Scientist: The target is a mitochondrial pentatricopeptide repeat-containing protein from Capsicum baccatum, possibly one domain of it: MHRTVMNRLCKSGHTQKALSLLRLMEQENTKPDVYKYNIVIDALCKDANLHAAINLMNEMKQKGIPPDVVTYSSLIDGLCKLGQCEKVRTLFFEMVNLNIYPNVNTFNILIDGLCKEMKVQDAEEVMKHMV

The starting nanobody, numbered sequentially along its chain, is: QVQLAETGGGLVQPGGARTLSCAASESISWFYLLGWYRQAPGKPRELVAEINYLGSAKYGDSLKGRFTISRDNAANTVNLQMNNLAPEDTALYYCNAKVVLTRGGPQYWGQGTQVTVSS

Here is the predicted structure of the unmutated complex.
């Protein structure tokens, strides 16, 4: 129920209202799950508010809700679009260090972004391992 | 296809030091994890050290402090400084490059270089 309302709010440009709903859940002792956090983080990234998106990811870590591949992919996509290649590399190695590996979506973001340094042969071998 | 070449192996006295070097045949992208592994006769291959593009390193358990890994991203090399060597460090040392874009992704191995710590 909350997930559907949050999705509709973000798609209609009401990211701050979706964030407020997330806060209301916390006040009512309802634990937001990773999916609810990811909806808001993705909306913040698409609004180019990467500072707030990163702060929200750090908050979910502090609350014992581990980020997943969707969390990191949204942030990496936003950072790539702003050309912040050093931050992309830093976030990528944080992700991998936590044993969270790119999926096809993350891989496509990295290939298409400003941070691509991939040889065709490496891309072909990685795709084999992802299927 | 990345090819890896190790140098610096050989015979060394107990308490001695040695630097192993590994050169890649071509440019290494930032998403490679570079490392050194070793295998003594009759034992499984074990991690010695690994290092990412940003310089963050991990070491096999009892090896931190004696061994230091470094990489030169411009030269496409990875080095292993080994200090205070003992007979139990005798092994075939392998350079490794792993693409970390996917779990269980492609790995490339060198032929290995022998380090022998003699009495």
């Amino acid at each position: 129920m909350h997930r559907t309302v949050m999705n509709r709010l973000c798609k209609s440009g009401h990211t701050q209202k979706a964030l407020s709903l997330l806060r209301l859940m916390e006040q009512e002792n309802t634990k937001p799950d990773v999916y609810k956090y990811n909806i808001v983080i993705d909306a913040l990234c698409k609004d180019a508010n990467l500072h707030a998106a990163i702060n929200l990811m750090n908050e979910m870590k502090q609350k014992g809700i581990p980020p997943d591949v969707v969390t990191y992919s949204s942030l990496i996509d936003g950072l790539c679009k702003l050309g912040q290649c050093e931050k992309v590399r830093t976030l990528f190695f944080e992700m991998v260090n936590l044993n969270i590996y790119p999926n096809v979506n993350t891989f496509n973001i990295l290939i298409d972004g400003l941070c691509k340094e991939m040889k065709v042969q490496d891309a072909e071998e990685v795709m084999k391992h992802m299927v | 296809q990345v090819q890896l070449a190790e140098t610096g192996g050989g015979l060394v006295q107990p308490g001695g030091a040695r630097t192993l070097s590994c050169a890649a045949s071509e440019s290494i992208s930032w998403f490679y994890l570079l490392g050194w592994y070793r295998q003594a006769p009759g034992k499984p291959r074990e991690l010695v050290a690994e290092i990412n593009y940003l310089g963050s390193a991990k070491y096999g358990d009892s090896l931190k402090g004696r061994f230091t890994i470094s990489r030169d991203n411009a030269a496409n090399t990875v080095n292993l400084q080994m200090n205070n060597l003992a007979p139990e460090d005798t092994a075939l040392y392998y350079c490794n490059a792993k693409v970390v874009l996917t779990r269980g992704g492609p790995q490339y191995w060198g032929q290995g270089t022998q380090v022998t710590v003699s009495s």

All structures and binding changes here are computed predictions, not measurements.

Where does phenylalanine in place of the binder's Trp30 fall: stronger, weaker or unchanged?

Colleague: Weaker, by prediction. This CDR1 tryptophan lies against the target's Arg89, Phe92, Phe93 and Leu110. The mutant cannot be placed reliably, but its smaller ring may cover that largely hydrophobic patch less well.

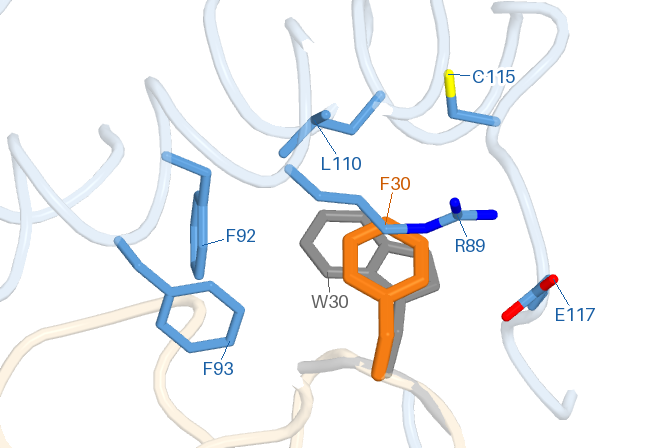
Phenylalanine (orange) in place of Trp30 (gray), overlaid on the parent's pose, with target Arg89, Phe92, Phe93 and Leu110 in blue. Here and below, any dashes link polar atoms that lie close in one sampled model; some don't hold up in repeat predictions, and the text doesn't count them.

Scientist: Does lysine in place of Val100 bring stronger binding than the parent's?

Colleague: No, predicted binding weakens sharply, leaving no dependable pose. This CDR3 valine touches target Phe92, and a long, charged side chain probably suits that nonpolar spot poorly.

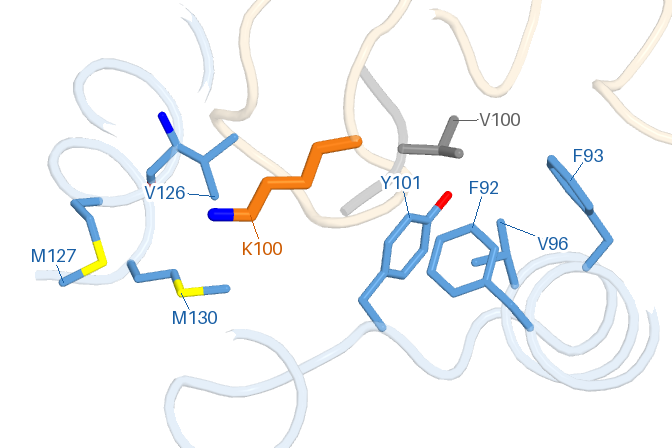
Lysine in place of Val100, overlaid near target Phe92, Phe93 and Val96.

Scientist: Do glutamate in place of Trp30 and tyrosine in place of Thr102 make a better or worse binder?

Colleague: A far worse one in the model, with uncertain placement. Glutamate removes the ring beside target Phe92 and Phe93, while tyrosine adds bulk where threonine meets target Val126 and Met130. Either could be responsible.

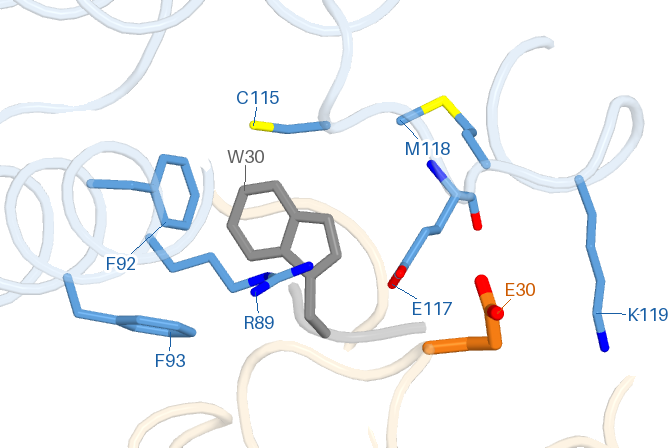
Glutamate in place of Trp30, overlaid near target Arg89, Phe92 and Phe93.

Scientist: Classify aspartate in place of Asn52 with tyrosine in place of Leu101: stronger, weaker or unchanged?

Colleague: Predicted to be much weaker. In the parent, Asn52 in CDR2 touches target Phe93, and Leu101 nestles among target Phe92, Phe107, Met118 and Val126. A rigid tyrosine might fit badly there, but no reliable structure emerges, and the mutations' effects aren't separated.

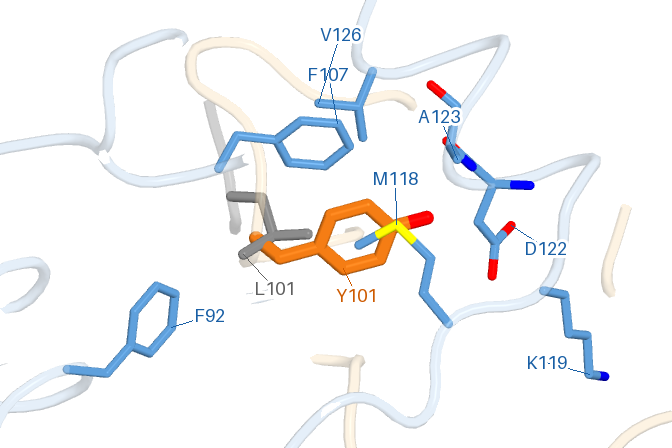
Tyrosine in place of Leu101, overlaid near target Phe92, Phe107, Met118 and Val126.

Scientist: Does phenylalanine in place of Asn52 strengthen binding?

Colleague: No, computed binding weakens. Phenylalanine still meets target Phe93, but the binder shifts. Its Phe31 gains contact with target Glu125 and Val126, and its Tyr32 hydrogen-bonds to Glu125. Meanwhile, its Gln1, Glu26 and Ser27 lose their polar links to target Gln121 and Lys119. The added bulk may drive that rearrangement.

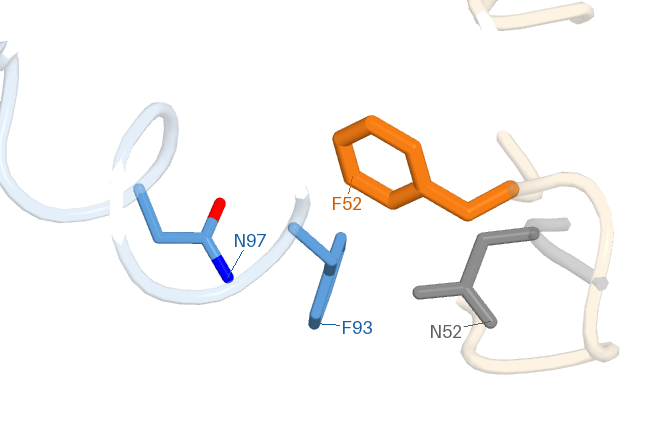
Phenylalanine in place of Asn52, with target Phe93 and Asn97.

Scientist: Is the binder better or worse with arginine in place of both Trp30 and Tyr108?

Colleague: Far worse by prediction, with no settled pose. Arginine at 30 would put positive charge near target Arg89 and sacrifice aromatic packing. Tyr108 in CDR3 only grazes target Asp122 and Glu125, though its replacement may matter too.

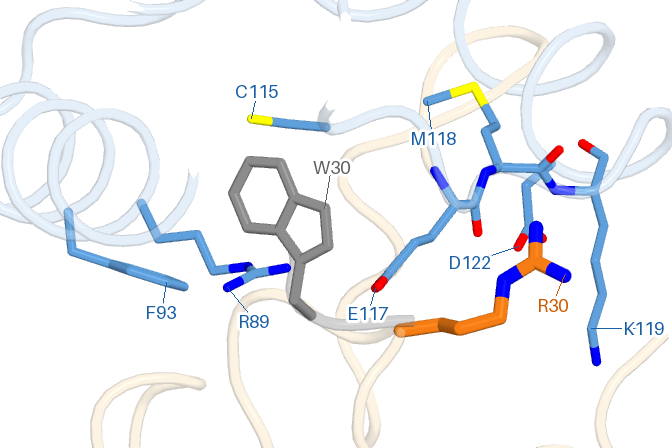
Arginine in place of Trp30, overlaid near target Arg89, Phe93 and Asp122.

Scientist: Take phenylalanine in place of Tyr32, tyrosine in place of Arg103 and proline in place of Gly105. Stronger, weaker or unchanged?

Colleague: Much weaker, the model predicts, and the pose is unresolved. Phenylalanine lacks the hydroxyl for Tyr32's hydrogen bond to target Asp122. The parent's Arg103 bonds to the backbone of target Asn99 and leans on target Tyr101. Gly105 scarcely reaches target His129, but proline could restrict CDR3's shape. Any of these might contribute.

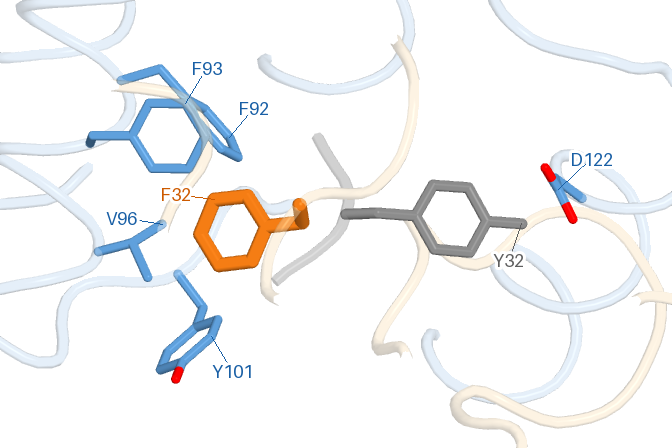
Phenylalanine in place of Tyr32, overlaid near target Phe92, Phe93 and Asp122.

Scientist: Does aspartate in place of Asn52, with serine in place of Val99, strengthen binding?

Colleague: Yes, stronger binding is predicted, and this design becomes the parent. Asp52 keeps the contact with target Phe93. Whereas Val99 only brushes target Val126, serine rests against target His129 and hydrogen-bonds to it, a plausible gain for a small polar group, though neither mutation is tested alone.

Elsewhere, binder Ser29 gains a hydrogen bond to target Asp122, and binder Phe31 reaches target Glu125 and Val126, while the links to target Lys119 and Gln121 disappear.

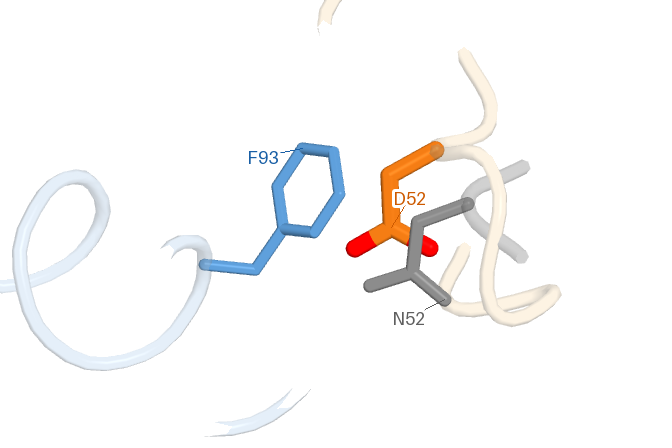
Aspartate in place of Asn52, with target Phe93.

Scientist: Is it better or worse with threonine in place of Ser27, isoleucine in place of Leu33 and methionine in place of Leu101?

Colleague: A better predicted binder, so all three carry forward. Methionine keeps leucine's contacts with target Phe92, Phe107 and His129, and trades Val126 for Leu110. Its flexible, nonpolar chain may follow that surface more closely. Position 27 has no steady contact either way, and position 33 loses a faint touch on target Phe93, but indirect effects remain possible.

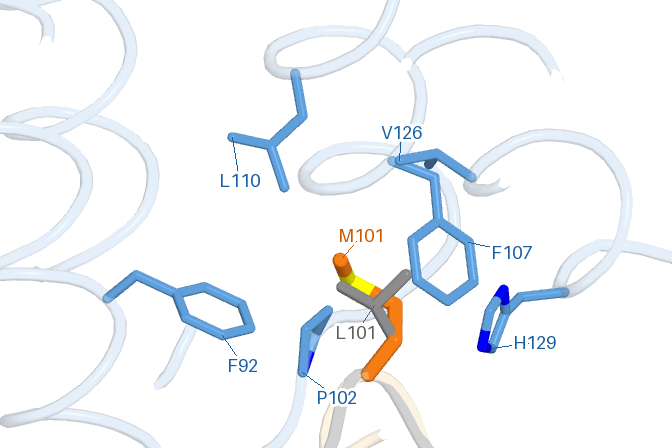
Methionine in place of Leu101, with target Phe92, Phe107, Leu110 and His129.

Scientist: Where does asparagine in place of Gly104 fall: stronger, weaker or unchanged?

Colleague: Stronger in the prediction, making this the new parent. Neither residue at this CDR3 position holds a steady contact with the target. Binder Val100 gains contact with target Phe93, perhaps through a change in loop shape, but the contacts don't clearly explain the improvement.

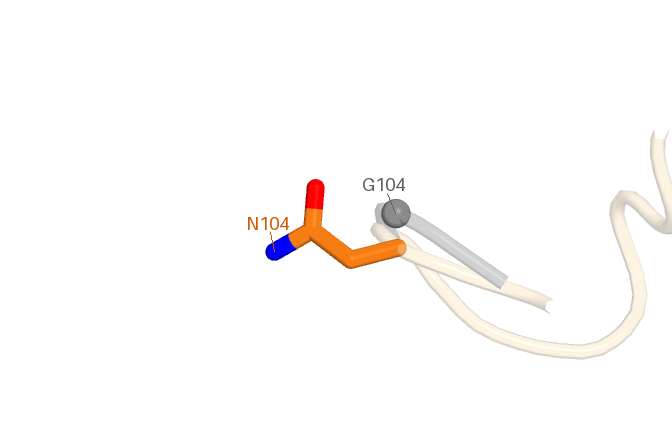
Asparagine in place of Gly104, with no target residue close enough to draw.

Scientist: Do tyrosine in place of Trp30, glycine in place of Val100 and valine in place of Met101 strengthen binding?

Colleague: No, modelled binding falls steeply, with no trustworthy pose. All three side chains shrink, and all three originals touch target Phe92. Val100 also meets target Phe93 and Val96, while Met101 reaches target Phe107 and Leu110, among others. Together, the mutations probably hollow out the hydrophobic centre.

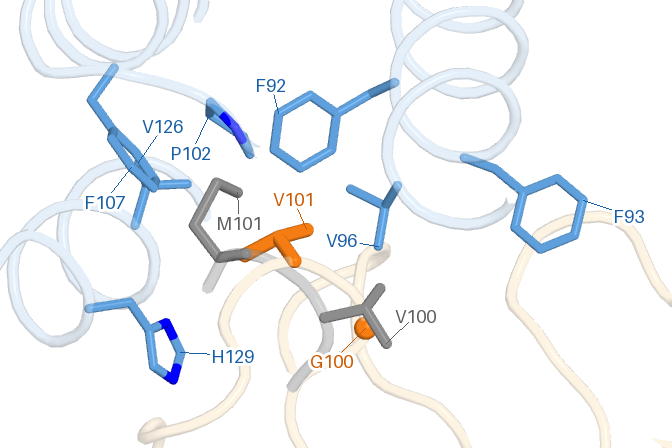
Valine in place of Met101 and glycine in place of Val100, with target Phe92, Phe93, Val96 and Phe107.

Scientist: What about histidine in place of Trp30, arginine in place of Thr102 and valine in place of Arg103: better or worse?

Colleague: Far worse, as computed, and its placement is uncertain. Histidine offers target Arg89, Phe92 and Phe93 a smaller, more polar ring. The other mutations may disturb Thr102's contacts with target Phe107 and His129, and Arg103's with target Tyr101. No single cause is isolated.

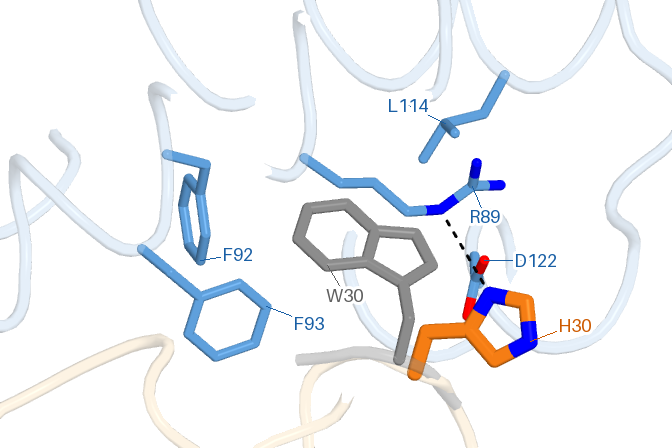
Histidine in place of Trp30, with target Arg89, Phe92 and Phe93.

Scientist: Classify aspartate in place of Ser99: stronger, weaker or unchanged?

Colleague: Much weaker by prediction. Aspartate keeps both the packing and the hydrogen bond with target His129, so those don't explain it. Binder Tyr32 loses its hold on target Glu125, and binder Val100 loses target Phe93, although the binder's Ser29 and Trp30 gain contacts. A negative charge may be costly to bury here, or be repelled by Glu125.

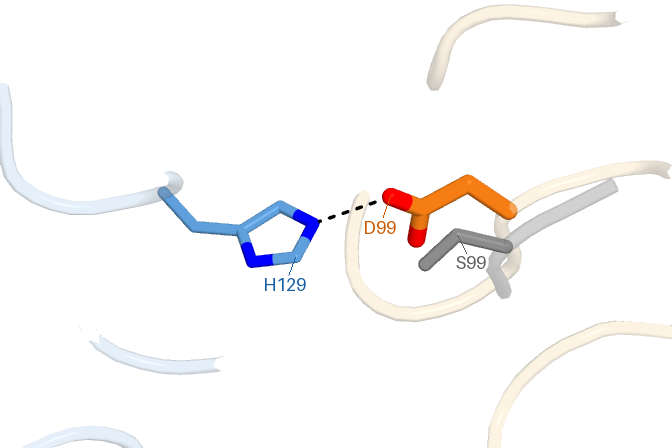
Aspartate in place of Ser99, with target His129.

Scientist: Does glutamate in place of Leu54 improve on the parent's binding?

Colleague: No, expected binding weakens greatly. This CDR2 leucine covers target Arg89, Thr90 and Phe93. Glutamate touches only Thr90, hydrogen-bonding to its side chain and backbone. Those bonds apparently cannot repay the lost nonpolar packing, even with binder Trp30 regaining target Leu110.

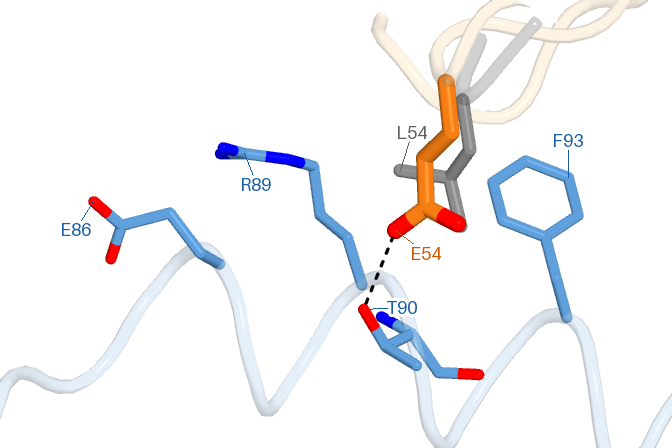
Glutamate in place of Leu54, with target Glu86, Arg89, Thr90 and Phe93.

Scientist: Do arginine in place of Tyr32, leucine in place of Tyr53 and isoleucine in place of Val100 make a better or worse binder?

Colleague: A far worse one, the model predicts, without a convincing pose. In the parent, Tyr32 hydrogen-bonds to target Glu125, Tyr53 lies against target Arg89 and Phe93, and Val100 sits among target Phe92, Phe93 and Val96. Lost rings or crowding by isoleucine could outweigh any attraction between arginine and Glu125.

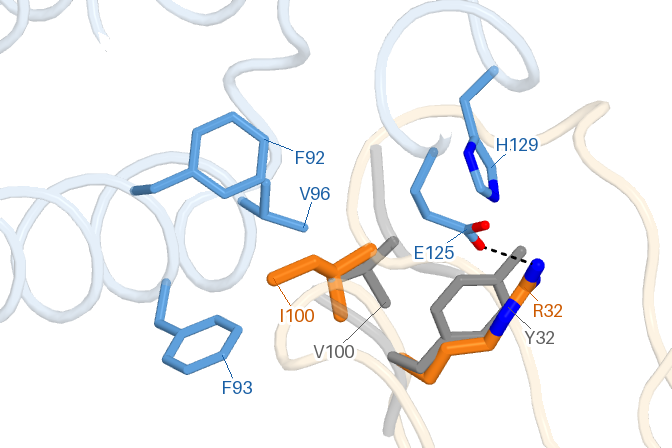
Isoleucine in place of Val100 and arginine in place of Tyr32, with target Phe92, Phe93, Val96 and Glu125.

Scientist: Which design is best overall?

Colleague: The one carrying Thr27, Ile33, Asp52, Ser99, Met101 and Asn104. It has a confidently modelled interface and far better predicted binding than the start: QVQLAETGGGLVQPGGARTLSCAASETISWFYILGWYRQAPGKPRELVAEIDYLGSAKYGDSLKGRFTISRDNAANTVNLQMNNLAPEDTALYYCNAKSVMTRNGPQYWGQGTQVTVSS

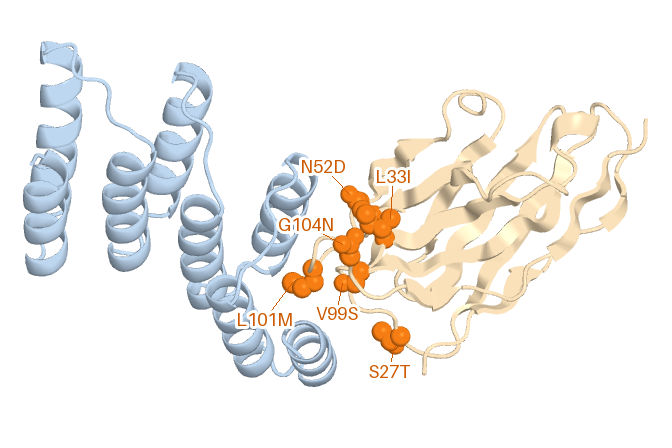
The final complex, with the target pale blue, the binder pale orange and the mutated side chains as orange spheres.

Scientist: What does this target want from a binder?

Colleague: The predictions favor hydrophobic cover over the target's helical surface around Phe92, Phe93 and Phe107. On the binder, that means tryptophan at 30, aromatic rings at 31 and 53, leucine at 54, compact valine at 100 and a flexible nonpolar chain such as methionine at 101. Around that centre, they favor neutral hydrogen bonders: binder Ser29, Tyr32 and Ser99, facing target Asp122, Glu125 and His129 respectively. Asparagine is also preferred to glycine at 104, despite making no steady contact.

They disfavor a smaller ring at 30, a bulky ring at 52, and the charges tried at 54, 99 and 100, even where hydrogen bonds are kept or added. Those warnings and the preference at 104 rest on single mutations, while the other preferences come from combined mutations or contacts alone and are less certain.